# Nanobody edits against a Chloroflexota oxidase-domain protein

Target sequence: MGEGRGLVHARLSPKEKRYLDRVRVCRIGTADRRGRPHVAPLCHAFDARSRTAYVATDGRTARNLRRRRTATLECDDYFEDWGRLRGIVAEVRARIVRRGPELDRAVQLLKKKFKQYRDYEFDDAIALRIKRVTSWGL

Starting nanobody sequence: EVQLVESGGGVVQPGGSLRLSCAASGFTGSRPPMYWYRQAAGIERELIATITASGGTNYVDSVKGRFTISRDNSENTMYLQMNSLRAEDTGLYYCARPRVSFPGAAYWGQGTLVTVSS

The target is a pyridoxamine 5'-phosphate oxidase N-terminal domain-containing protein from a Chloroflexota bacterium. Its site combines a nonpolar patch (Val25, Pro41, Leu42, Cys43), a short loop (Ala56 to Asp58), and an aromatic, acidic stretch from Gln116 to Asp124. The nanobody's CDR1 and CDR2 loops meet that stretch, while CDR3 reaches all three parts.

Residues are numbered sequentially along each chain, without an antibody numbering scheme. All structures and outcomes here are computed predictions, and real binding may differ.

## The loops around target Tyr120

Problem 1. Compared with the starting design, does P32Y/P33I/P103S improve predicted binding?

Solution. No, predicted binding declines sharply. In the starting binder, all three prolines rest against target Tyr120, with Pro33 also meeting target Asp119 and Pro103 meeting target Tyr117. The variant cannot be placed reliably, so its contacts are unknown. Proline rings restrain loops and fit well against aromatic faces, which may explain the loss. The starting design stays.

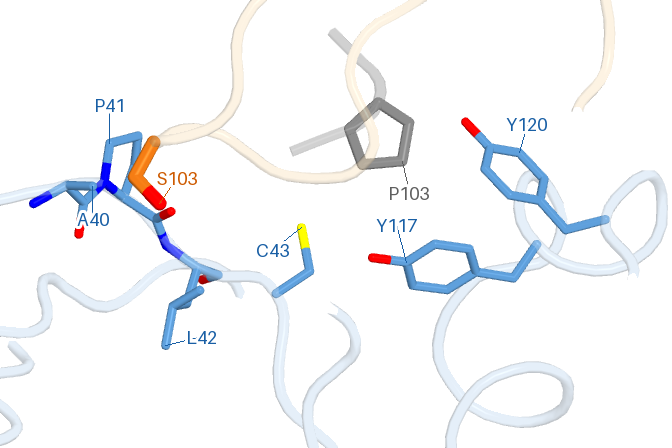
P103S is overlaid on the earlier design's pose near target Tyr117 and Tyr120, with the old side chain gray, the new one orange and target residues blue. Throughout, dashed lines are the polar contacts of just the one model drawn; the text goes by what most predictions agree on, which may be fewer bonds.

Problem 2. Is it true that S30A leaves predicted binding unaffected?

Solution. Yes, essentially, and the edit is not kept. Both serine and alanine lie against target Phe122, suggesting that the hydroxyl adds little. Other contacts shift both ways: binder Glu1 gains a salt bridge to target Arg63, while binder Ala53 loses its backbone hydrogen bond to target Asp119.

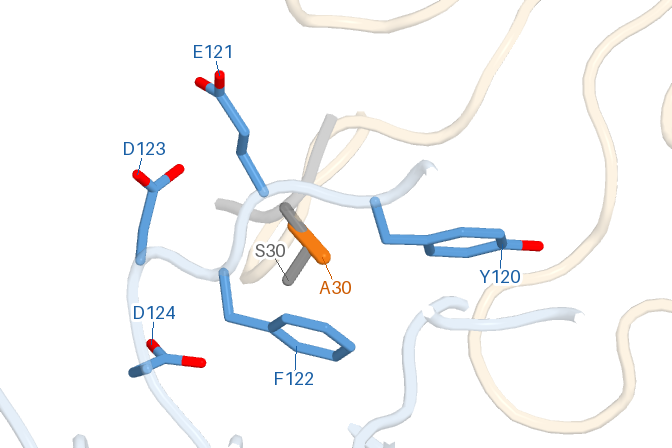
S30A is shown with target Glu121, Phe122 and Asp123.

Problem 3. Is A53L/V100P/S101E expected to bind better or worse than the best design so far?

Solution. Far worse, by prediction, so it is dropped. Binder Leu53 still touches target Glu121 but loses the bond to Asp119 and the contact with Tyr120. Binder Pro100 keeps valine's contacts and adds target Tyr120. Binder Glu101 gains a backbone bond to target Ala56, yet brings its negative charge close to target Asp58. Repulsion is a plausible cost, though it is not tested alone.

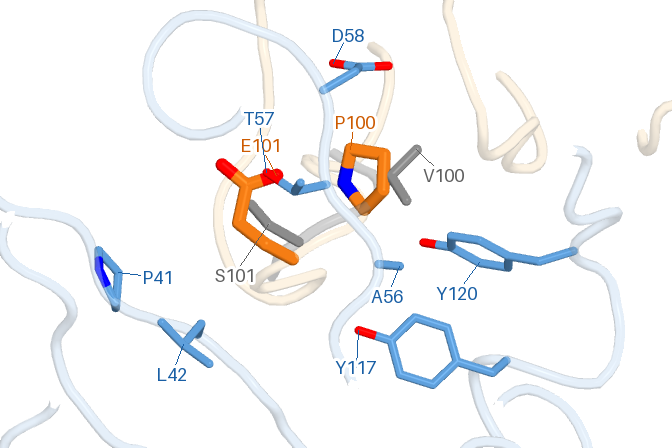
V100P/S101E is shown with target Ala56, Thr57 and Asp58.

Problem 4. True or false: R31K/A53S/S54Y costs the binder some predicted binding.

Solution. True, predicted binding falls, and the edits are discarded. Binder Arg31 forms salt bridges with target Glu121 and Asp123. Lysine keeps the backbone bond to Glu121 but makes neither bridge, perhaps because it lacks arginine's broad, forked tip. Binder Ser53 and Tyr54 add side-chain hydrogen bonds to the target backbone, which apparently do not compensate.

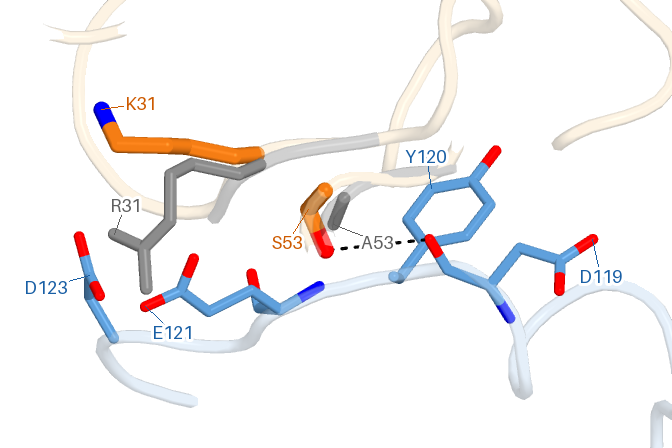
R31K/A53S is shown with target Asp119, Glu121 and Asp123.

Problem 5. Does R31N/P32Y/P33Y show enhanced predicted affinity over the best design so far?

Solution. No, predicted affinity is greatly diminished, and the starting design stays. No dependable pose emerges. The edits remove the charge that pairs with target Glu121 and Asp123 and replace two compact rings beside target Tyr120 with bulky ones. Either change could contribute.

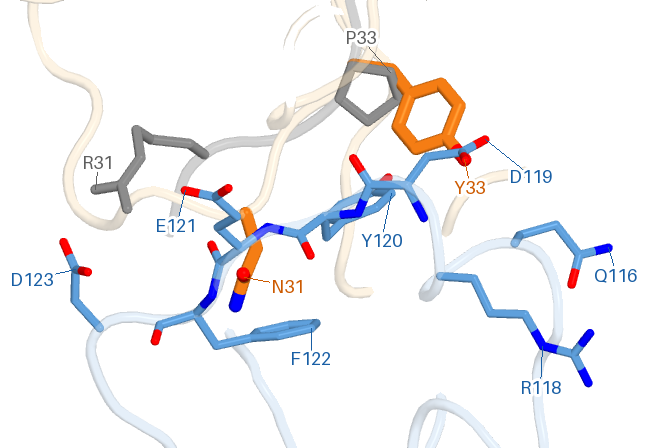
R31N/P33Y is overlaid on the earlier design's pose near target Tyr120, Glu121 and Asp123.

## The nonpolar patch and neighboring loops

Problem 6. Is S30A/S101A/F102L likely to strengthen binding?

Solution. Yes, stronger binding is predicted, and this becomes the best design so far. Binder Ala101 keeps serine's backbone bond to target Cys43 and adds contact with target Leu42. Binder Leu102 touches target Val25, whereas phenylalanine also reaches Pro41 and Cys43. Binder Ala30 stays on target Phe122. Since S30A alone is neutral, the CDR3 pair probably supplies the gain, perhaps by seating the loop better on the nonpolar patch.

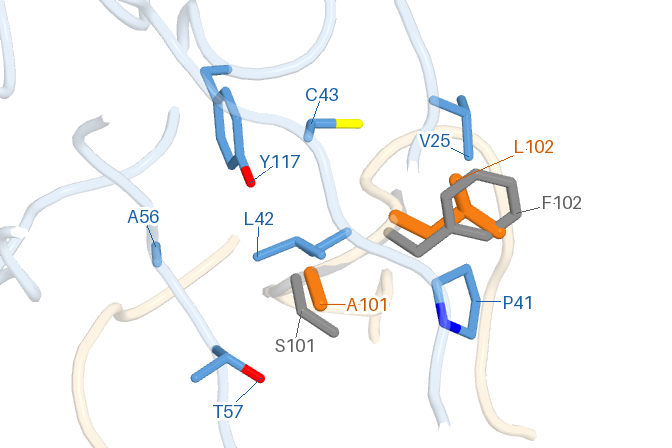
S101A/F102L is shown with target Val25, Leu42 and Cys43.

Problem 7. Compared with the best design so far, does V100I improve predicted binding?

Solution. No, predicted binding is on a par, so valine stays. Both side chains lie along target Ala56, Thr57 and Asp58, and isoleucine also reaches target Tyr120. There seems to be room for another carbon but little reward for it.

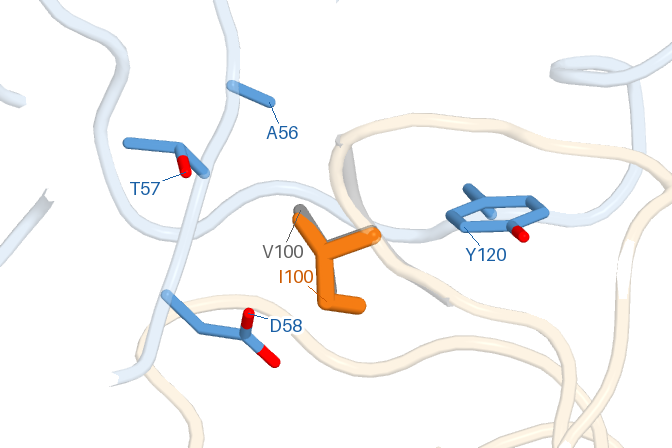
V100I is shown with target Ala56, Asp58 and Tyr120.

Problem 8. Is it true that A53P/R99Q leaves predicted binding unaffected?

Solution. No, predicted binding rises, and both edits are carried forward. The contacts do not explain why: before and after, binder residue 53 touches target Glu121, and binder residue 99 hydrogen-bonds through its backbone to target Tyr120. Proline might steady CDR2, but either edit could be responsible.

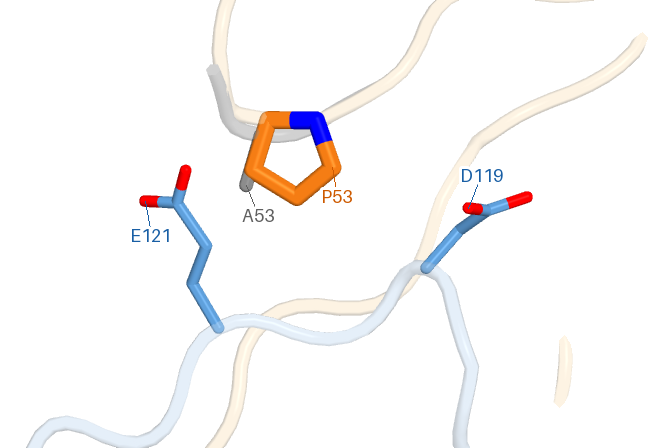
A53P is shown with target Asp119 and Glu121.

Problem 9. Is P32F/P33H/A101I expected to bind better or worse than the best design so far?

Solution. The prediction is far worse, and the edits are dropped. Without a trustworthy pose, only the old contacts offer clues. The binder gives up two prolines against target Tyr120 and enlarges the alanine beside target Leu42 and Thr57, possibly disturbing both regions.

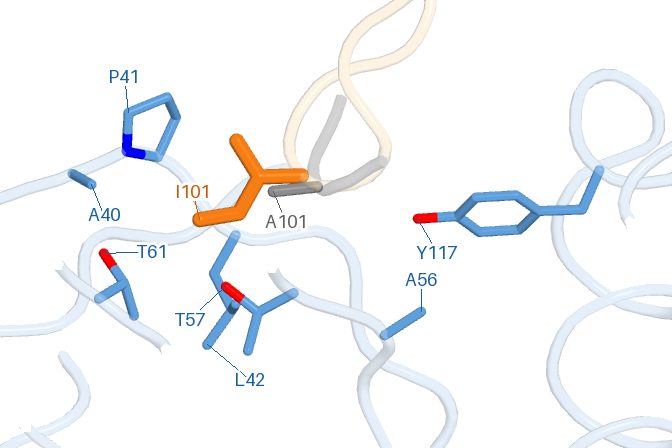
A101I is shown with target Pro41, Leu42 and Thr57.

Problem 10. True or false: A101V costs the binder some predicted binding.

Solution. True, modelled binding weakens, so alanine stays. Valine keeps contact with target Thr57 and gains Pro41, but loses target Leu42 and the backbone bond to Cys43. This single edit suggests that a branched side chain holds the two backbones apart.

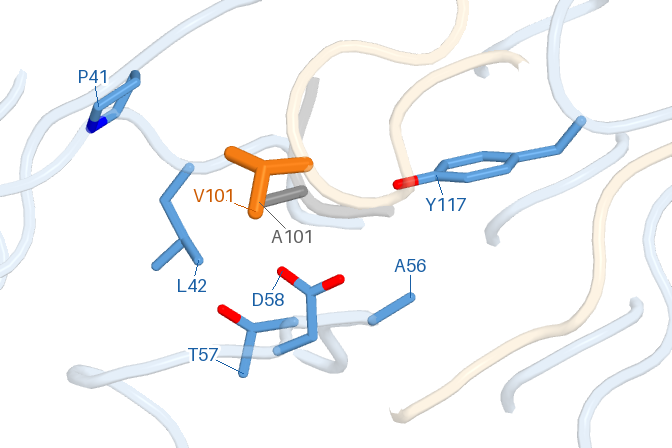
A101V is shown with target Pro41, Leu42 and Thr57.

Problem 11. Does P98K/A101F show enhanced predicted affinity over the best design so far?

Solution. No, predicted affinity is diminished, and neither edit is kept. Binder Lys98 touches target Tyr120 as proline does, while binder Phe101 retains alanine's contacts and adds target Pro41. The contacts leave the decline unexplained, though crowding or a looser loop is possible.

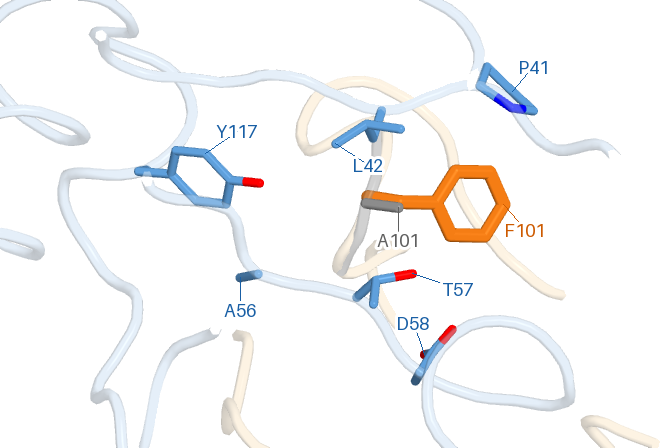
A101F is shown with target Pro41, Leu42 and Thr57.

Problem 12. Is G29D/P32N/L102G likely to strengthen binding?

Solution. No, much weaker binding is predicted, and the edits are discarded. Binder Gly102 has no side chain to cover target Val25 and Pro41 as leucine does. Binder Asp29 finds no lasting contact and may be repelled by target Asp123 and Asp124, which glycine grazes. Binder Asn32 still meets target Tyr120, but binder Arg31 loses its salt bridge to target Glu121. Several costs may add up.

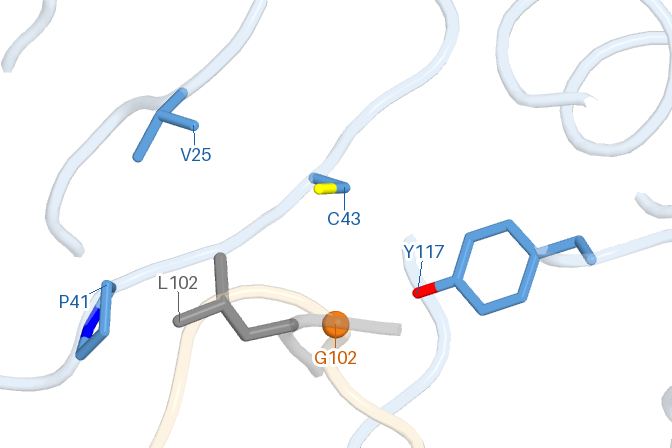
L102G is shown with target Val25, Pro41 and Cys43.

## The target's tyrosines and acidic residues

Problem 13. Compared with the best design so far, does P32I/P53S/P103V improve predicted binding?

Solution. No, predicted binding declines steeply, so the prolines stay. Binder Pro32 normally meets target Tyr120, Pro53 meets target Glu121, and Pro103 nestles among target Cys43, Gln116, Tyr117 and Tyr120. The variant's placement is too uncertain to interpret, but replacing a proline in each CDR may alter the whole binding surface.

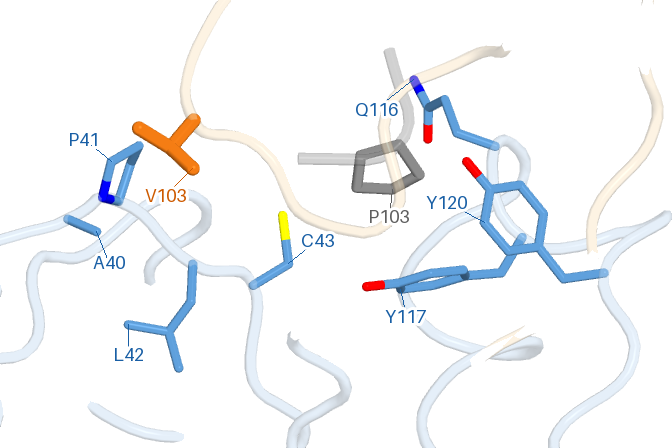
P103V is overlaid on the earlier design's pose near target Cys43, Tyr117 and Tyr120.

Problem 14. Is it true that V100T leaves predicted binding unaffected?

Solution. No, predicted binding rises, and the edit is kept. Threonine has nearly valine's shape, preserving contact with target Ala56 and Thr57 and the backbone bond to target Tyr117. Its hydroxyl also hydrogen-bonds to target Asp58, which valine only leans against. Giving that acidic residue a polar partner probably explains the gain.

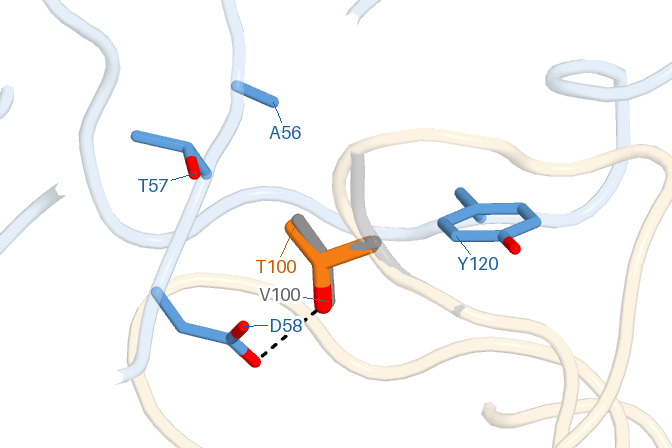
V100T is shown with target Ala56, Thr57 and Asp58.

Problem 15. Is P32V/T100V/A101S expected to bind better or worse than the best design so far?

Solution. Worse, by prediction, so it is dropped. Binder Val32 still touches target Tyr120, and binder Ser101 keeps alanine's contacts. Binder Val100 gives up the hydrogen bond to target Asp58, a likely cost given the previous trial, although the other edits may contribute.

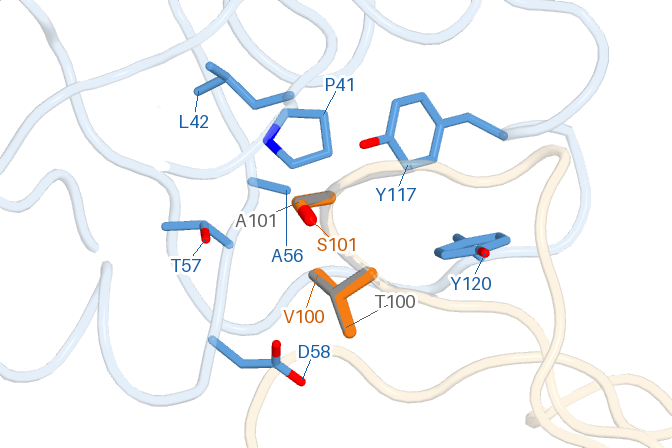
T100V/A101S is shown with target Leu42, Thr57 and Asp58.

Problem 16. True or false: P53A/T100V/A101S costs the binder some predicted binding.

Solution. True, predicted binding drops, and these reversions are not kept. Binder positions 53 and 101 retain their contacts, but the hydrogen bond to target Asp58 again disappears. A new bond from the backbone of binder Ser54 to target Glu121 seems insufficient to offset the changes.

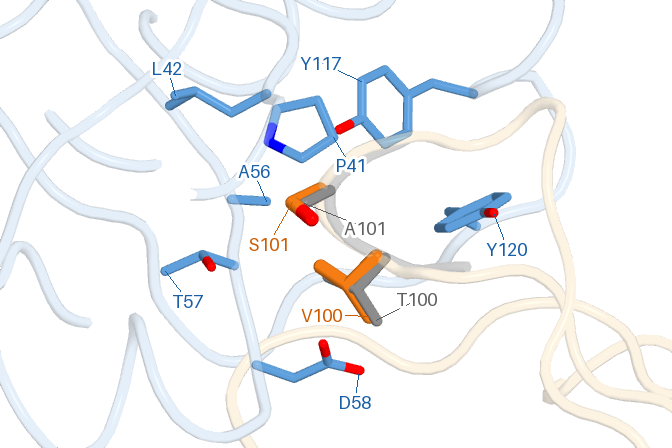
T100V/A101S is shown with target Ala56, Asp58 and Tyr117.

Problem 17. Does G29K/R31Y/P103M show enhanced predicted affinity over the best design so far?

Solution. No, predicted affinity is greatly diminished, and the edits are discarded. Binder Gly29 has backbone bonds to target Asp123 and Asp124, and lysine keeps only the first. Binder Tyr31 trades arginine's salt bridges for a hydrogen bond to target Asp123. Binder Met103 leaves proline's place by the target tyrosines for Ala40 and Pro41, while binder Ala101 loses its hold on target Leu42, Cys43 and Thr57. This suggests a displaced CDR3 alongside weaker charge pairing.

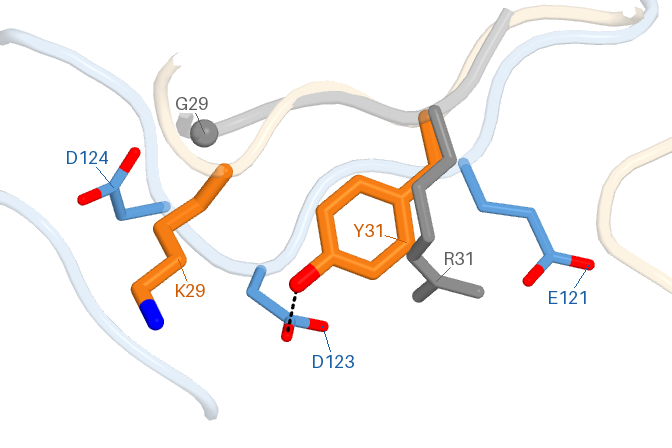
G29K/R31Y is shown with target Glu121, Asp123 and Asp124.

## The whole interface

The best design overall comes from trial 14 and carries S30A/A53P/R99Q/V100T/S101A/F102L. It is predicted to bind far better than the start, with a confidently modelled interface.

Final nanobody sequence: EVQLVESGGGVVQPGGSLRLSCAASGFTGARPPMYWYRQAAGIERELIATITPSGGTNYVDSVKGRFTISRDNSENTMYLQMNSLRAEDTGLYYCARPQTALPGAAYWGQGTLVTVSS

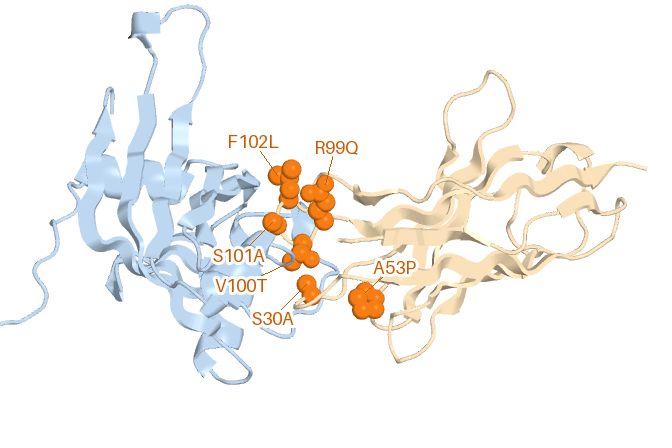
The final complex shows the target in pale blue and the binder in pale orange, with side chains that differ from the start as orange spheres.

In the binder's CDR3, the predictions favor threonine at 100 to hydrogen-bond with target Asp58, a small alanine at 101 beside target Leu42 and Cys43, and a nonpolar leucine at 102 against target Val25. Single edits support the choices at 100 and 101, while the other preferences rest on combined edits.

Around target Tyr120, they favor compact, rigid prolines at binder positions 32, 33, 98 and 103. Along the target's acidic stretch, they favor binder Gly29 for backbone pairing and Arg31 for salt bridges. Binder Pro53 and Gln99 are favored as a pair, and position 30 accepts serine or alanine.

The predictions argue against replacing the binder's prolines or Arg31, enlarging position 101, stripping the side chain from 102, or placing negative charge near the target's aspartates.